# Design review: an antibody Fv against UPF0235 protein AF_2072

The starting design was a 226-residue antibody Fv that could not be placed reliably on its target, the UPF0235 protein AF_2072 from Euryarchaeota. All structures and binding changes described here were computed, not measured.

Starting design: VH: QVQLVQSGAEVKKPGASVKVSCKASGYTLFISIIHWVRQAPGQGLEWMGYIFRAFGIIKYNEKFRGKATMTSDTSASTAYMELSSLRSDDTAVYYCARDAYNPRGFDYWGQGTTVTVSS VL: DIVMTQSPSTLSASVGDRVTITCKASQDIDDDLAWYQQKPGKAPKLLISDATSLQSGVPSRFSGSGSGTEFTLTISSLQPDDFATYFCQQSYDGPITFGQGTKLEIK

Target: MREAKDGVLISVHVSPGSKEVSFSYDEWRRAVEVRIKSPAKEGKANRELLGIFRQIFGEVELVSGEKSRSKVLKGKRE

Co-folded model of the target and the binder:
């Protein structure tokens, strides 16, 4: 994660189609690896991912990687 | 401004356990990786593991699996490390430290907690 | 585990000297190397991350170089405040490991 002027930038690697939602830290990519249940269909995976991170951050937006497994999210500082 | 404040020194007998606390203050900690590092008297630094507070992700140096148990209380901005079945060679200063994430490095350290294990 | 080997173990120097401390990794760690300063009874202080990136508030006389397996911390003009023990740290793979330290003493 990297601090930004108005939030925190979070590097995420998404593994869709998993049996359970789970987290790990990918030290190589310096990213949070997130396993989600939704299939690899772009819209469903992104909605599930954002929903999960909104529970953690309150507000979150997808900054980059809309069509990629490697994404950057921005969470509100606080 | 940013501080990691650890619990005070402990003197224990072999076989006992100890729980060290590490309280973050001076910033809103939402995502932090907190590492634990020990330093035996006159020795170098030895990494014990980390806890990724927001996600409950825990990684142990395998050397300390079963010896150390890392937990956290996110509502209190506090990380904990419990050491079990203490032996005299567990005598050390135990530090918590924040991972800067990127670039990687431990940018804030607690003051250290001295744990002394003696008969 | 990745072994980090520092040299020298002890370095005697005078104020104003240019000093160099070397850290060697047992395998390629790219630039995932940090340098710390530690004074007696104190926690380590981060000086340099990613081999070359100077931390905010660290004097510019400190610099880092290297990548792969060999890394160097340089103090261009030694000051009284710089007498301490220095550690390198890798965070590339496996358990995080530190060098054994280099004690920098007044000559």
């Amino acid at each position: 994660m990297r601090e930004a002027k108005d939030g925190v930038l979070i590097s995420v690697h998404v593994s869709p189609g998993s049996k359970e939602v789970s987290f790990s830290y990918d030290e190589w990519r310096r990213a949070v690896e997130v396993r989600i249940k939704s299939p690899a269909k772009e819209g469903k995976a992104n909605r599930e991912l954002l929903g999960i991170f909104r529970q953690i951050f309150g507000e979150v937006e997808l900054v980059s990687g809309e069509k990629s497994r490697s994404k950057v999210l921005k969470g509100k500082r606080e | 401004q940013v501080q990691l404040v650890q619990s005070g020194a402990e003197v224990k007998k072999p076989g006992a356990s100890v729980k060290v606390s590490c309280k973050a203050s001076g910033y809103t900690l939402f995502i932090s990786i907190i590492h634990w590092v020990r330093q035996a008297p006159g020795q170098g630094l030895e990494w014990m593991g980390y806890i990724f507070r927001a996600f409950g992700i825990i990684k142990y140096n395998e050397k300390f699996r079963g010896k150390a148990t890392m937990t956290s209380d996110t509502s209190a901005s506090t990380a904990y490390m419990e050491l079990s079945s203490l032996r005299s060679d567990d005598t050390a200063v135990y530090y918590c430290a924040r991972d800067a994430y990127n670039p990687r490095g431990f940018d804030y350290w607690g003051q250290g907690t001295t744990v002394t294990v003696s008969s | 585990d990745i072994v980090m080997t520092q040299s020298p173990s002890t370095l005697s120097a005078s104020v104003g000297d240019r000093v160099t401390i070397t850290c060697k990794a047992s395998q390629d760690i790219d630039d995932d190397l940090a340098w710390y300063q530690q004074k007696p009874g104190k926690a380590p202080k981060l000086l340099i991350s990613d081999a070359t990136s100077l931390q905010s508030g660290v004097p510019s006389r400190f610099s880092g170089s290297g990548s792969g397996t060999e890394f160097t911390l340089t103090i261009s003009s030694l000051q009284p405040d710089d007498f301490a023990t220095y550690f390198c740290q890798q965070s590339y793979d496996g358990p995080i490991t530190f060098g054994q330290g280099t004690k920098l003493e007044i000559k």

Residues are numbered sequentially along each chain, not by an antibody scheme. Each step was made on, and compared with, the current lead, meaning the best design up to that point.

## Step 1: heavy-chain N102D and light-chain D32R

Heavy-chain N102D and light-chain D32R, applied to the starting design, yielded a tighter predicted binder. The Fv now took a defined position. In CDR-H3, D102 formed a salt bridge with target R30. In CDR-L1, R32 lay against target W28 and hydrogen-bonded to its backbone, despite sitting near the positive charge of target R30. Their contributions could not be separated here, and both substitutions were carried forward.

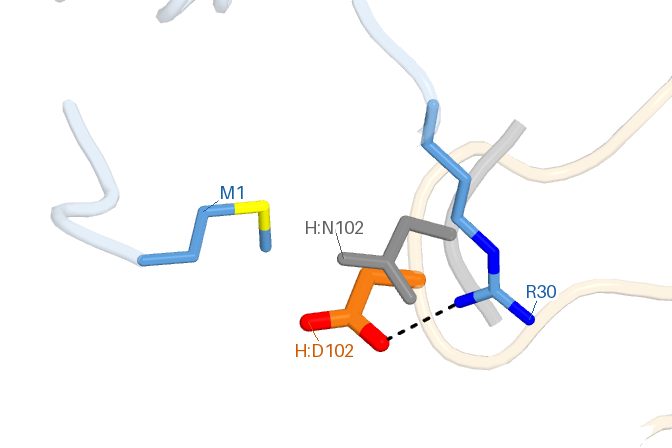
Heavy-chain N102D near target M1 and R30, with the old side chain in gray, the new one in orange and target residues in blue. The close-ups each come from a single predicted structure, whose polar contacts are dashed; the discussion ignores those that don't recur across predictions.

## Step 2: heavy-chain Y101M

When heavy-chain Y101M was introduced into CDR-H3, predicted binding improved. The tyrosine had made a backbone hydrogen bond to target R30, whereas methionine nestled against target M1 and Y25. Elsewhere, heavy-chain Y50 came away from target Y25, and heavy-chain R104 lost its hydrogen bond to the target E27 backbone and its packing with target R30. A flexible, nonpolar side chain apparently fitted well enough to outweigh those losses. It was kept.

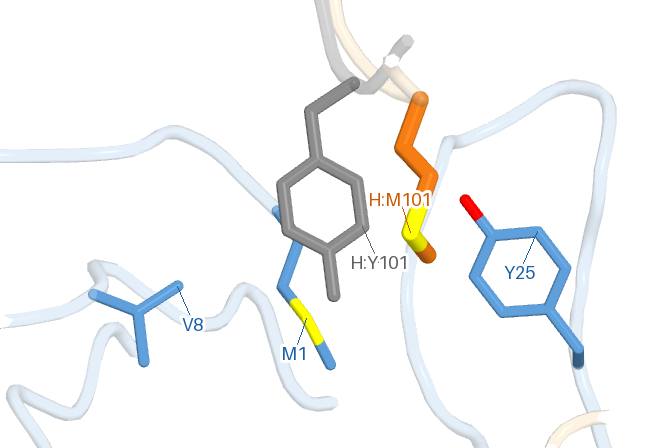
Heavy-chain Y101M with target M1, V8 and Y25.

## Step 3: light-chain G94A

With light-chain G94A in place, the target was predicted to be engaged about as well as by the current lead. This CDR-L3 glycine had no consistent target contact, and alanine only grazed target E27. Heavy-chain F30 also picked up packing with target F57, to no evident benefit. The lead was unchanged.

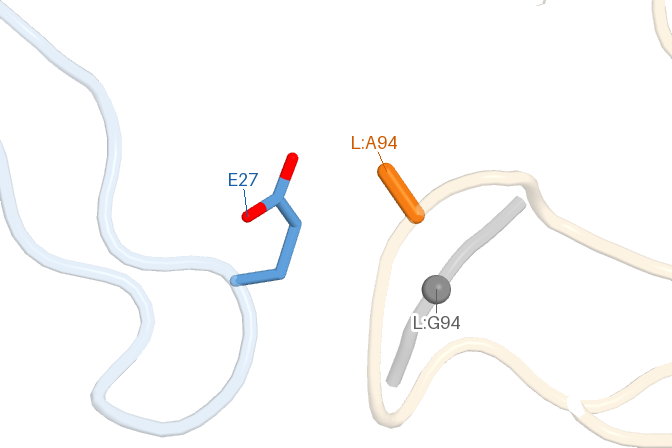
Light-chain G94A beside target E27.

## Step 4: heavy-chain R104G

In silico, the heavy-chain R104G variant's affinity improved over the current lead. The CDR-H3 arginine had rested against target E27, while glycine merely brushed target R30. Heavy-chain M101 gained a backbone hydrogen bond to target R30, and heavy-chain R98 lost a salt bridge with target E3. Removing a bulky, positive side chain near a target arginine may have let the loop settle more comfortably. The variant became the lead.

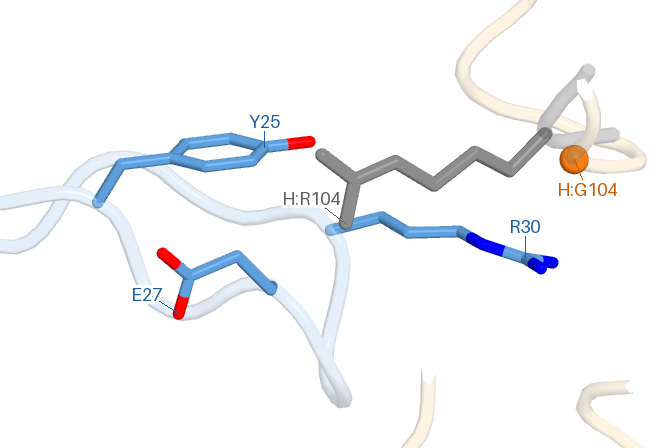
Heavy-chain R104G with target Y25, E27 and R30.

## Step 5: heavy-chain F30I and G104R

The variant with heavy-chain F30I and G104R showed greatly reduced predicted binding. In CDR-H1, F30 had leaned on I56 in a target helix, a contact the shorter isoleucine did not maintain. The restored R104 left target R30 to pack against target E27 and form a salt bridge with it. Step 4 suggested that arginine was a liability here, but the lost nonpolar contact may also have mattered. Neither substitution was kept.

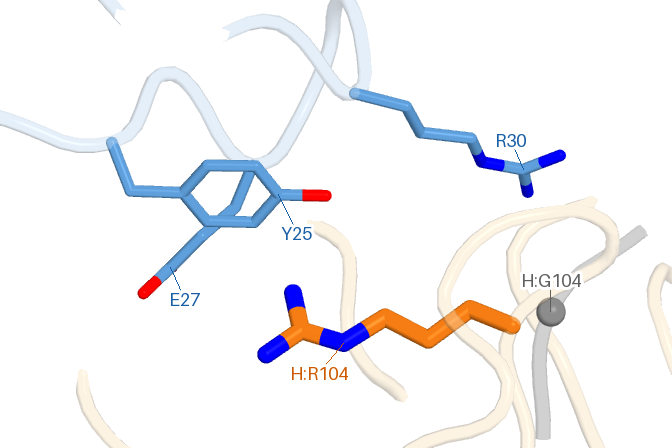
Heavy-chain G104R with target Y25, E27 and R30.

## Step 6: heavy-chain T28S and light-chain I96L

Heavy-chain T28S and light-chain I96L together yielded a tighter binder in the prediction. Neither threonine nor serine at this CDR-H1 position held a target contact. In CDR-L3, leucine just reached target E27, where isoleucine had no regular partner, and light-chain D93 now sat near that same negative residue. These contacts did not explain the gain. Both substitutions went forward.

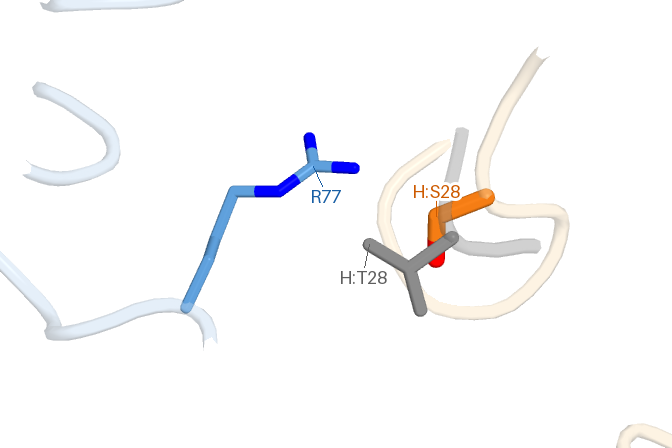
Heavy-chain T28S with target R77.

## Step 7: heavy-chain I31M, A54W and M101L

When heavy-chain I31M, A54W and M101L were introduced, predicted binding declined sharply, and the Fv could no longer be placed with confidence. In the lead's heavy chain, I31 had packed against target V8 and F57, A54 had skimmed target I56 and F57, and M101 had engaged target M1, Y25 and R30. Tryptophan may have been too large for the alanine's place, though any of the substitutions could have been responsible. All were dropped.

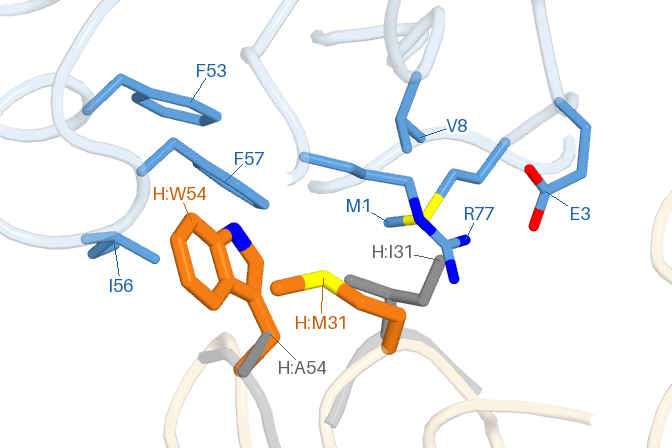
Heavy-chain I31M and A54W, laid onto the earlier design's pose, with target residues including V8, F53, I56 and F57.

## Step 8: heavy-chain F30W and G104Y

With heavy-chain F30W and G104Y in place, modelled engagement was far worse than with the current lead. Tryptophan preserved the contact with target I56, and tyrosine pressed against target R30, which glycine had hardly reached. Heavy-chain M101 lost its backbone hydrogen bond to target R30, and light-chain D93 moved away from target E27. The result again fitted a preference for little bulk at heavy-chain 104, although F30W could have shared the blame. Neither was retained.

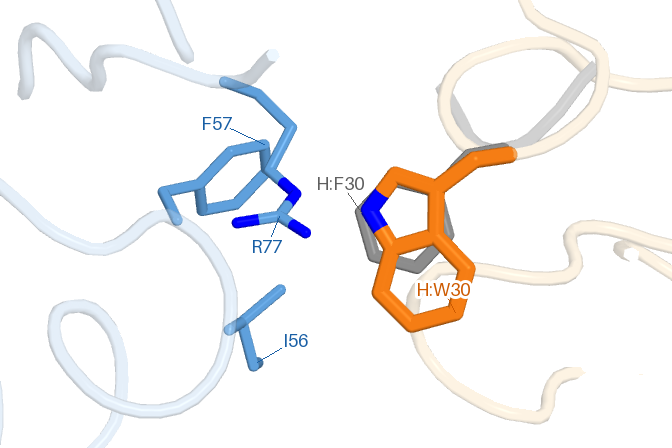
Heavy-chain F30W with target I56, F57 and R77.

## Step 9: light-chain D93E

The computed affinity of the light-chain D93E variant was on par with the current lead. The CDR-L3 aspartate had been close to the like charge of target E27, while glutamate made no lasting contact. That repulsion therefore seemed to cost little, and the lead stayed as it was.

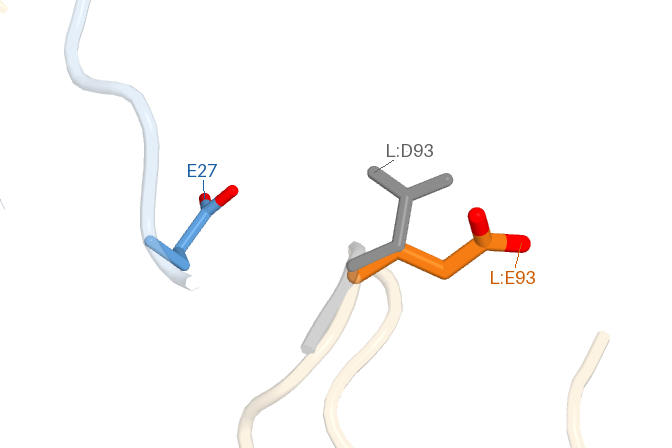
Light-chain D93E with target E27.

## Step 10: heavy-chain S28R

The heavy-chain S28R variant showed essentially unchanged predicted binding. Serine had no stable partner, and the longer arginine reached over to pack against target R77. Contact between two flexible, positive side chains probably offered little net benefit. The substitution was not adopted.

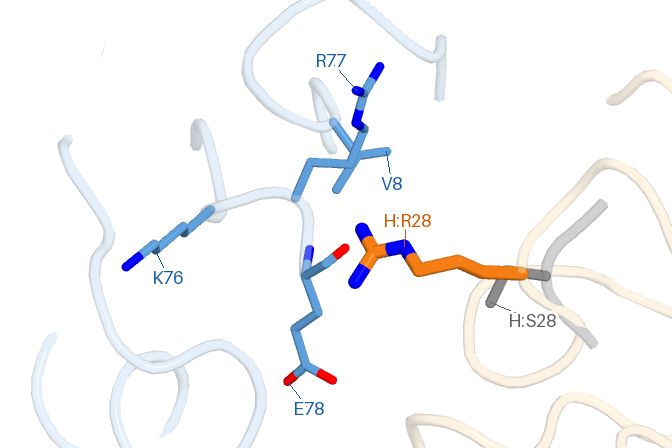
Heavy-chain S28R with target V8, K76, R77 and E78.

## Step 11: light-chain R32D

Light-chain R32D, applied to the current lead, yielded a much looser predicted binder. Aspartate still touched target W28, and it replaced a like-charge approach to target R30 with a salt bridge. However, the hydrogen bond to the target W28 backbone disappeared. Target R30 also lost its salt bridge with heavy-chain D102 and its backbone hydrogen bond with heavy-chain M101.

This reversion isolated the value of the arginine from step 1, which stayed. Arginine can donate a hydrogen bond to a backbone carbonyl, as aspartate cannot, and the new acid may also have drawn target R30 away from CDR-H3.

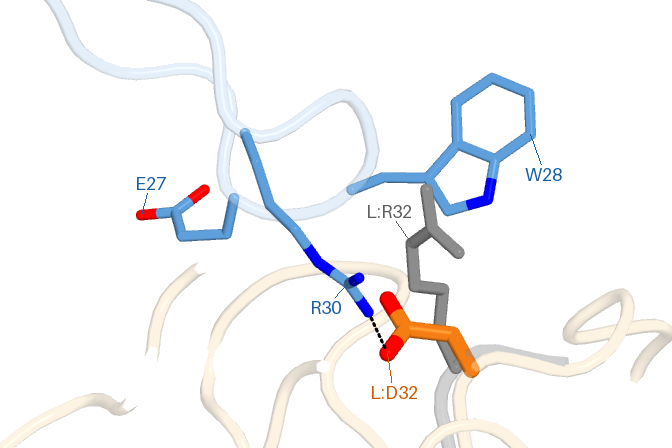
Light-chain R32D with target E27, W28 and R30.

## Step 12: heavy-chain Y50F

When heavy-chain Y50F was introduced into CDR-H2, predicted binding declined. Tyrosine had packed against target Y25 and E27 and hydrogen-bonded to the latter, whereas phenylalanine kept only the contact with target Y25. The side chains differ by just a hydroxyl, so its bond to the target glutamate was probably useful. Tyrosine was retained.

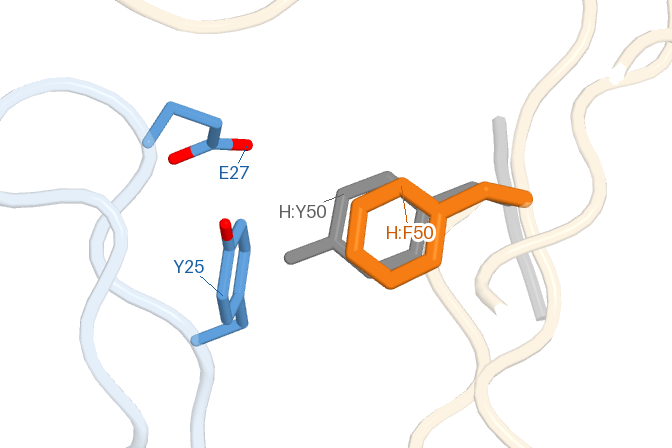
Heavy-chain Y50F with target Y25 and E27.

## Step 13: heavy-chain R53P, light-chain D93E and G94A

With heavy-chain R53P and light-chain D93E and G94A in place, the target was predicted to be engaged better than by the current lead. Heavy-chain 53, in CDR-H2, had no persistent contact before or after. Light-chain E93 only grazed target E27, without aspartate's close like-charge approach, and light-chain A94 brushed it much as glycine had in this lead.

Each light-chain substitution had been neutral alone, G94A on an earlier lead. Proline may have stiffened CDR-H2 in a useful shape, but it was never tested alone, so a combined effect remained possible. All three were carried forward.

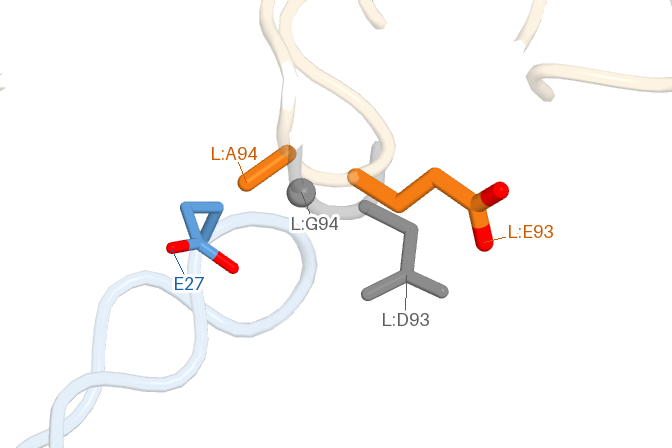
Light-chain D93E and G94A with target E27.

## Step 14: heavy-chain F55M and I57M

In silico, affinity fell steeply with heavy-chain F55M and I57M, and no dependable binding position remained. In CDR-H2, F55 had sat against a hydrophobic patch formed by target strand residues F23 and V32 and helix residues F53, I56 and F57. Heavy-chain I57 had lain along target F23, S24 and Y25. Methionine is also nonpolar, so the loss suggested that shape or rigidity mattered at one or both positions. The pair was discarded.

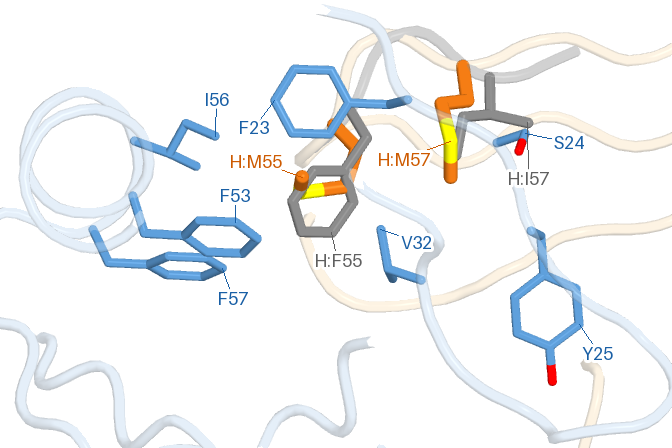
Heavy-chain F55M and I57M with target F23, S24, Y25, V32, F53, I56 and F57.

## Step 15: light-chain D50W and A94E

The variant with light-chain D50W and A94E showed much weaker modelled binding. In CDR-L2, tryptophan replaced a salt bridge to target R30 with packing alone, while light-chain E94 brought negative charge close to target E27. Nearby, heavy-chain Y50 lost its hold on target E27, heavy-chain D99 approached that acid while forming a salt bridge with target R30, and the charge of light-chain R32 moved away from target R30. Either substitution could have upset this polar network, and neither was kept.

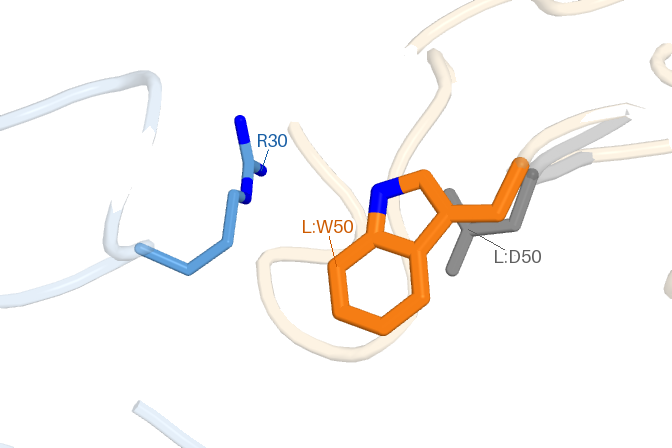
Light-chain D50W beside target R30.

## Step 16: heavy-chain L29F

Heavy-chain L29F yielded a binder predicted to be equivalent to the current lead. Neither side chain at this CDR-H1 position made regular contact with the target, which probably explained why the larger ring was tolerated. Leucine stayed.

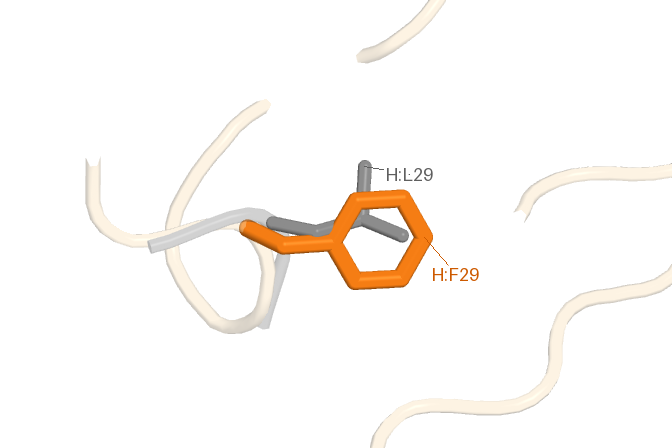
Heavy-chain L29F, with no target residue near enough to be drawn.

## Step 17: heavy-chain A100S

When heavy-chain A100S was introduced into CDR-H3, predicted binding held steady. Alanine and serine each made only glancing contact with target M1, and the added hydroxyl found no hydrogen-bond partner on the target. The lead was unchanged.

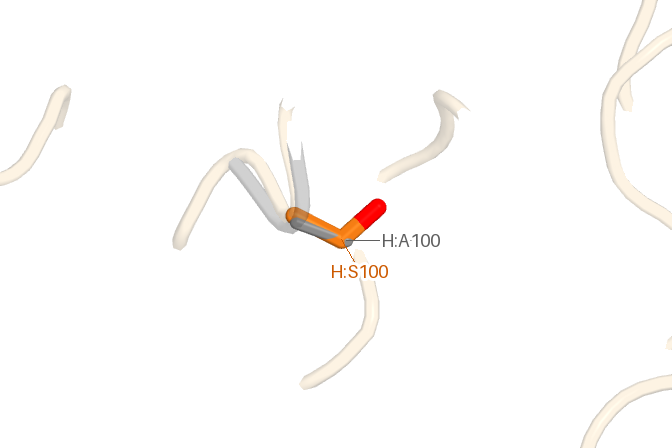
Heavy-chain A100S, with no target residue within drawing range.

## Step 18: heavy-chain F55N and M101A

With heavy-chain F55N and M101A in place, predicted engagement was far worse than with the current lead, and the Fv's placement became uncertain. Asparagine put a small polar group where phenylalanine had met the target's hydrophobic patch, and alanine removed the side chain that had reached target M1 and Y25. Lost nonpolar packing was the likely cause, though it could not be divided between the sites. Both substitutions were rejected.

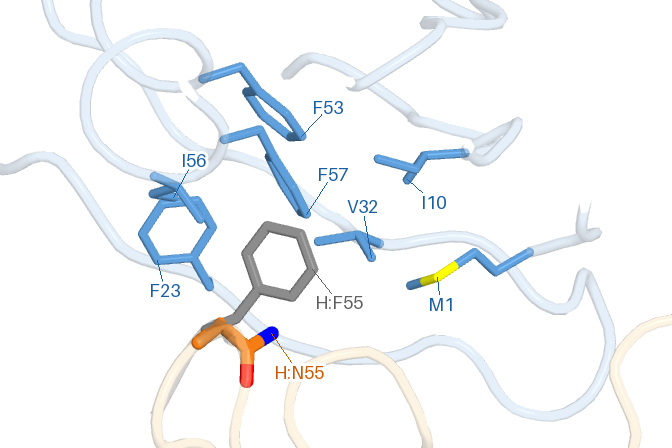
Heavy-chain F55N, laid onto the earlier design's pose, with target residues including F23, V32, F53, I56 and F57.

## The final design

The best design was the lead from step 13, with a confidently modelled interface and far better predicted binding than the start. It carried heavy-chain T28S, R53P, Y101M, N102D and R104G, and light-chain D32R, D93E, G94A and I96L.

Final design: VH: QVQLVQSGAEVKKPGASVKVSCKASGYSLFISIIHWVRQAPGQGLEWMGYIFPAFGIIKYNEKFRGKATMTSDTSASTAYMELSSLRSDDTAVYYCARDAMDPGGFDYWGQGTTVTVSS VL: DIVMTQSPSTLSASVGDRVTITCKASQDIDDRLAWYQQKPGKAPKLLISDATSLQSGVPSRFSGSGSGTEFTLTISSLQPDDFATYFCQQSYEAPLTFGQGTKLEIK

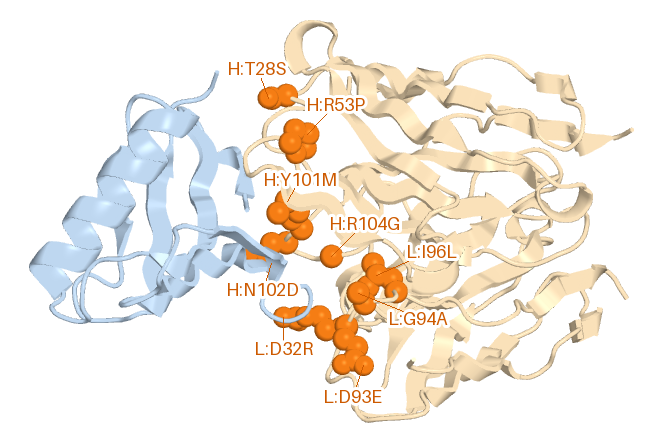
The whole final complex, with the target in pale blue, the binder in pale orange and side chains that differ from the start as orange spheres.

## What this target wants from a binder

The predictions favored aromatic and branched nonpolar side chains against the target's strands and helix. Heavy-chain F55 covered target F23, V32, F53, I56 and F57, flanked by heavy-chain F30 on target I56, heavy-chain I31 on target V8 and F57, and heavy-chain I57 along target F23 to Y25. Heavy-chain I33, F52 and M101 gathered around target Y25. Of these positions, only 101 was tested alone, and there methionine was preferred to tyrosine.

Around the target's E27, W28 and R30, the predictions favored specific polar partners. Single substitutions supported a hydroxyl-bearing tyrosine at heavy-chain 50 for target E27, and arginine at light-chain 32 for the target W28 backbone. Light-chain D30 and Y92 also held that tryptophan. Acids met the target's arginines: light-chain D50 paired with target R30, while heavy-chain D102 had switched to target R2 in the final model. Glycine was the preferred residue among those tried at heavy-chain 104.

The predictions disfavored removing those hydrogen-bond donors. They also disfavored combinations that added bulk at heavy-chain 54 or 104, replaced heavy-chain F55, or exchanged light-chain D50 for tryptophan while adding an acid near target E27. A new salt bridge was a poor guide by itself, since several much weaker predicted binders gained one.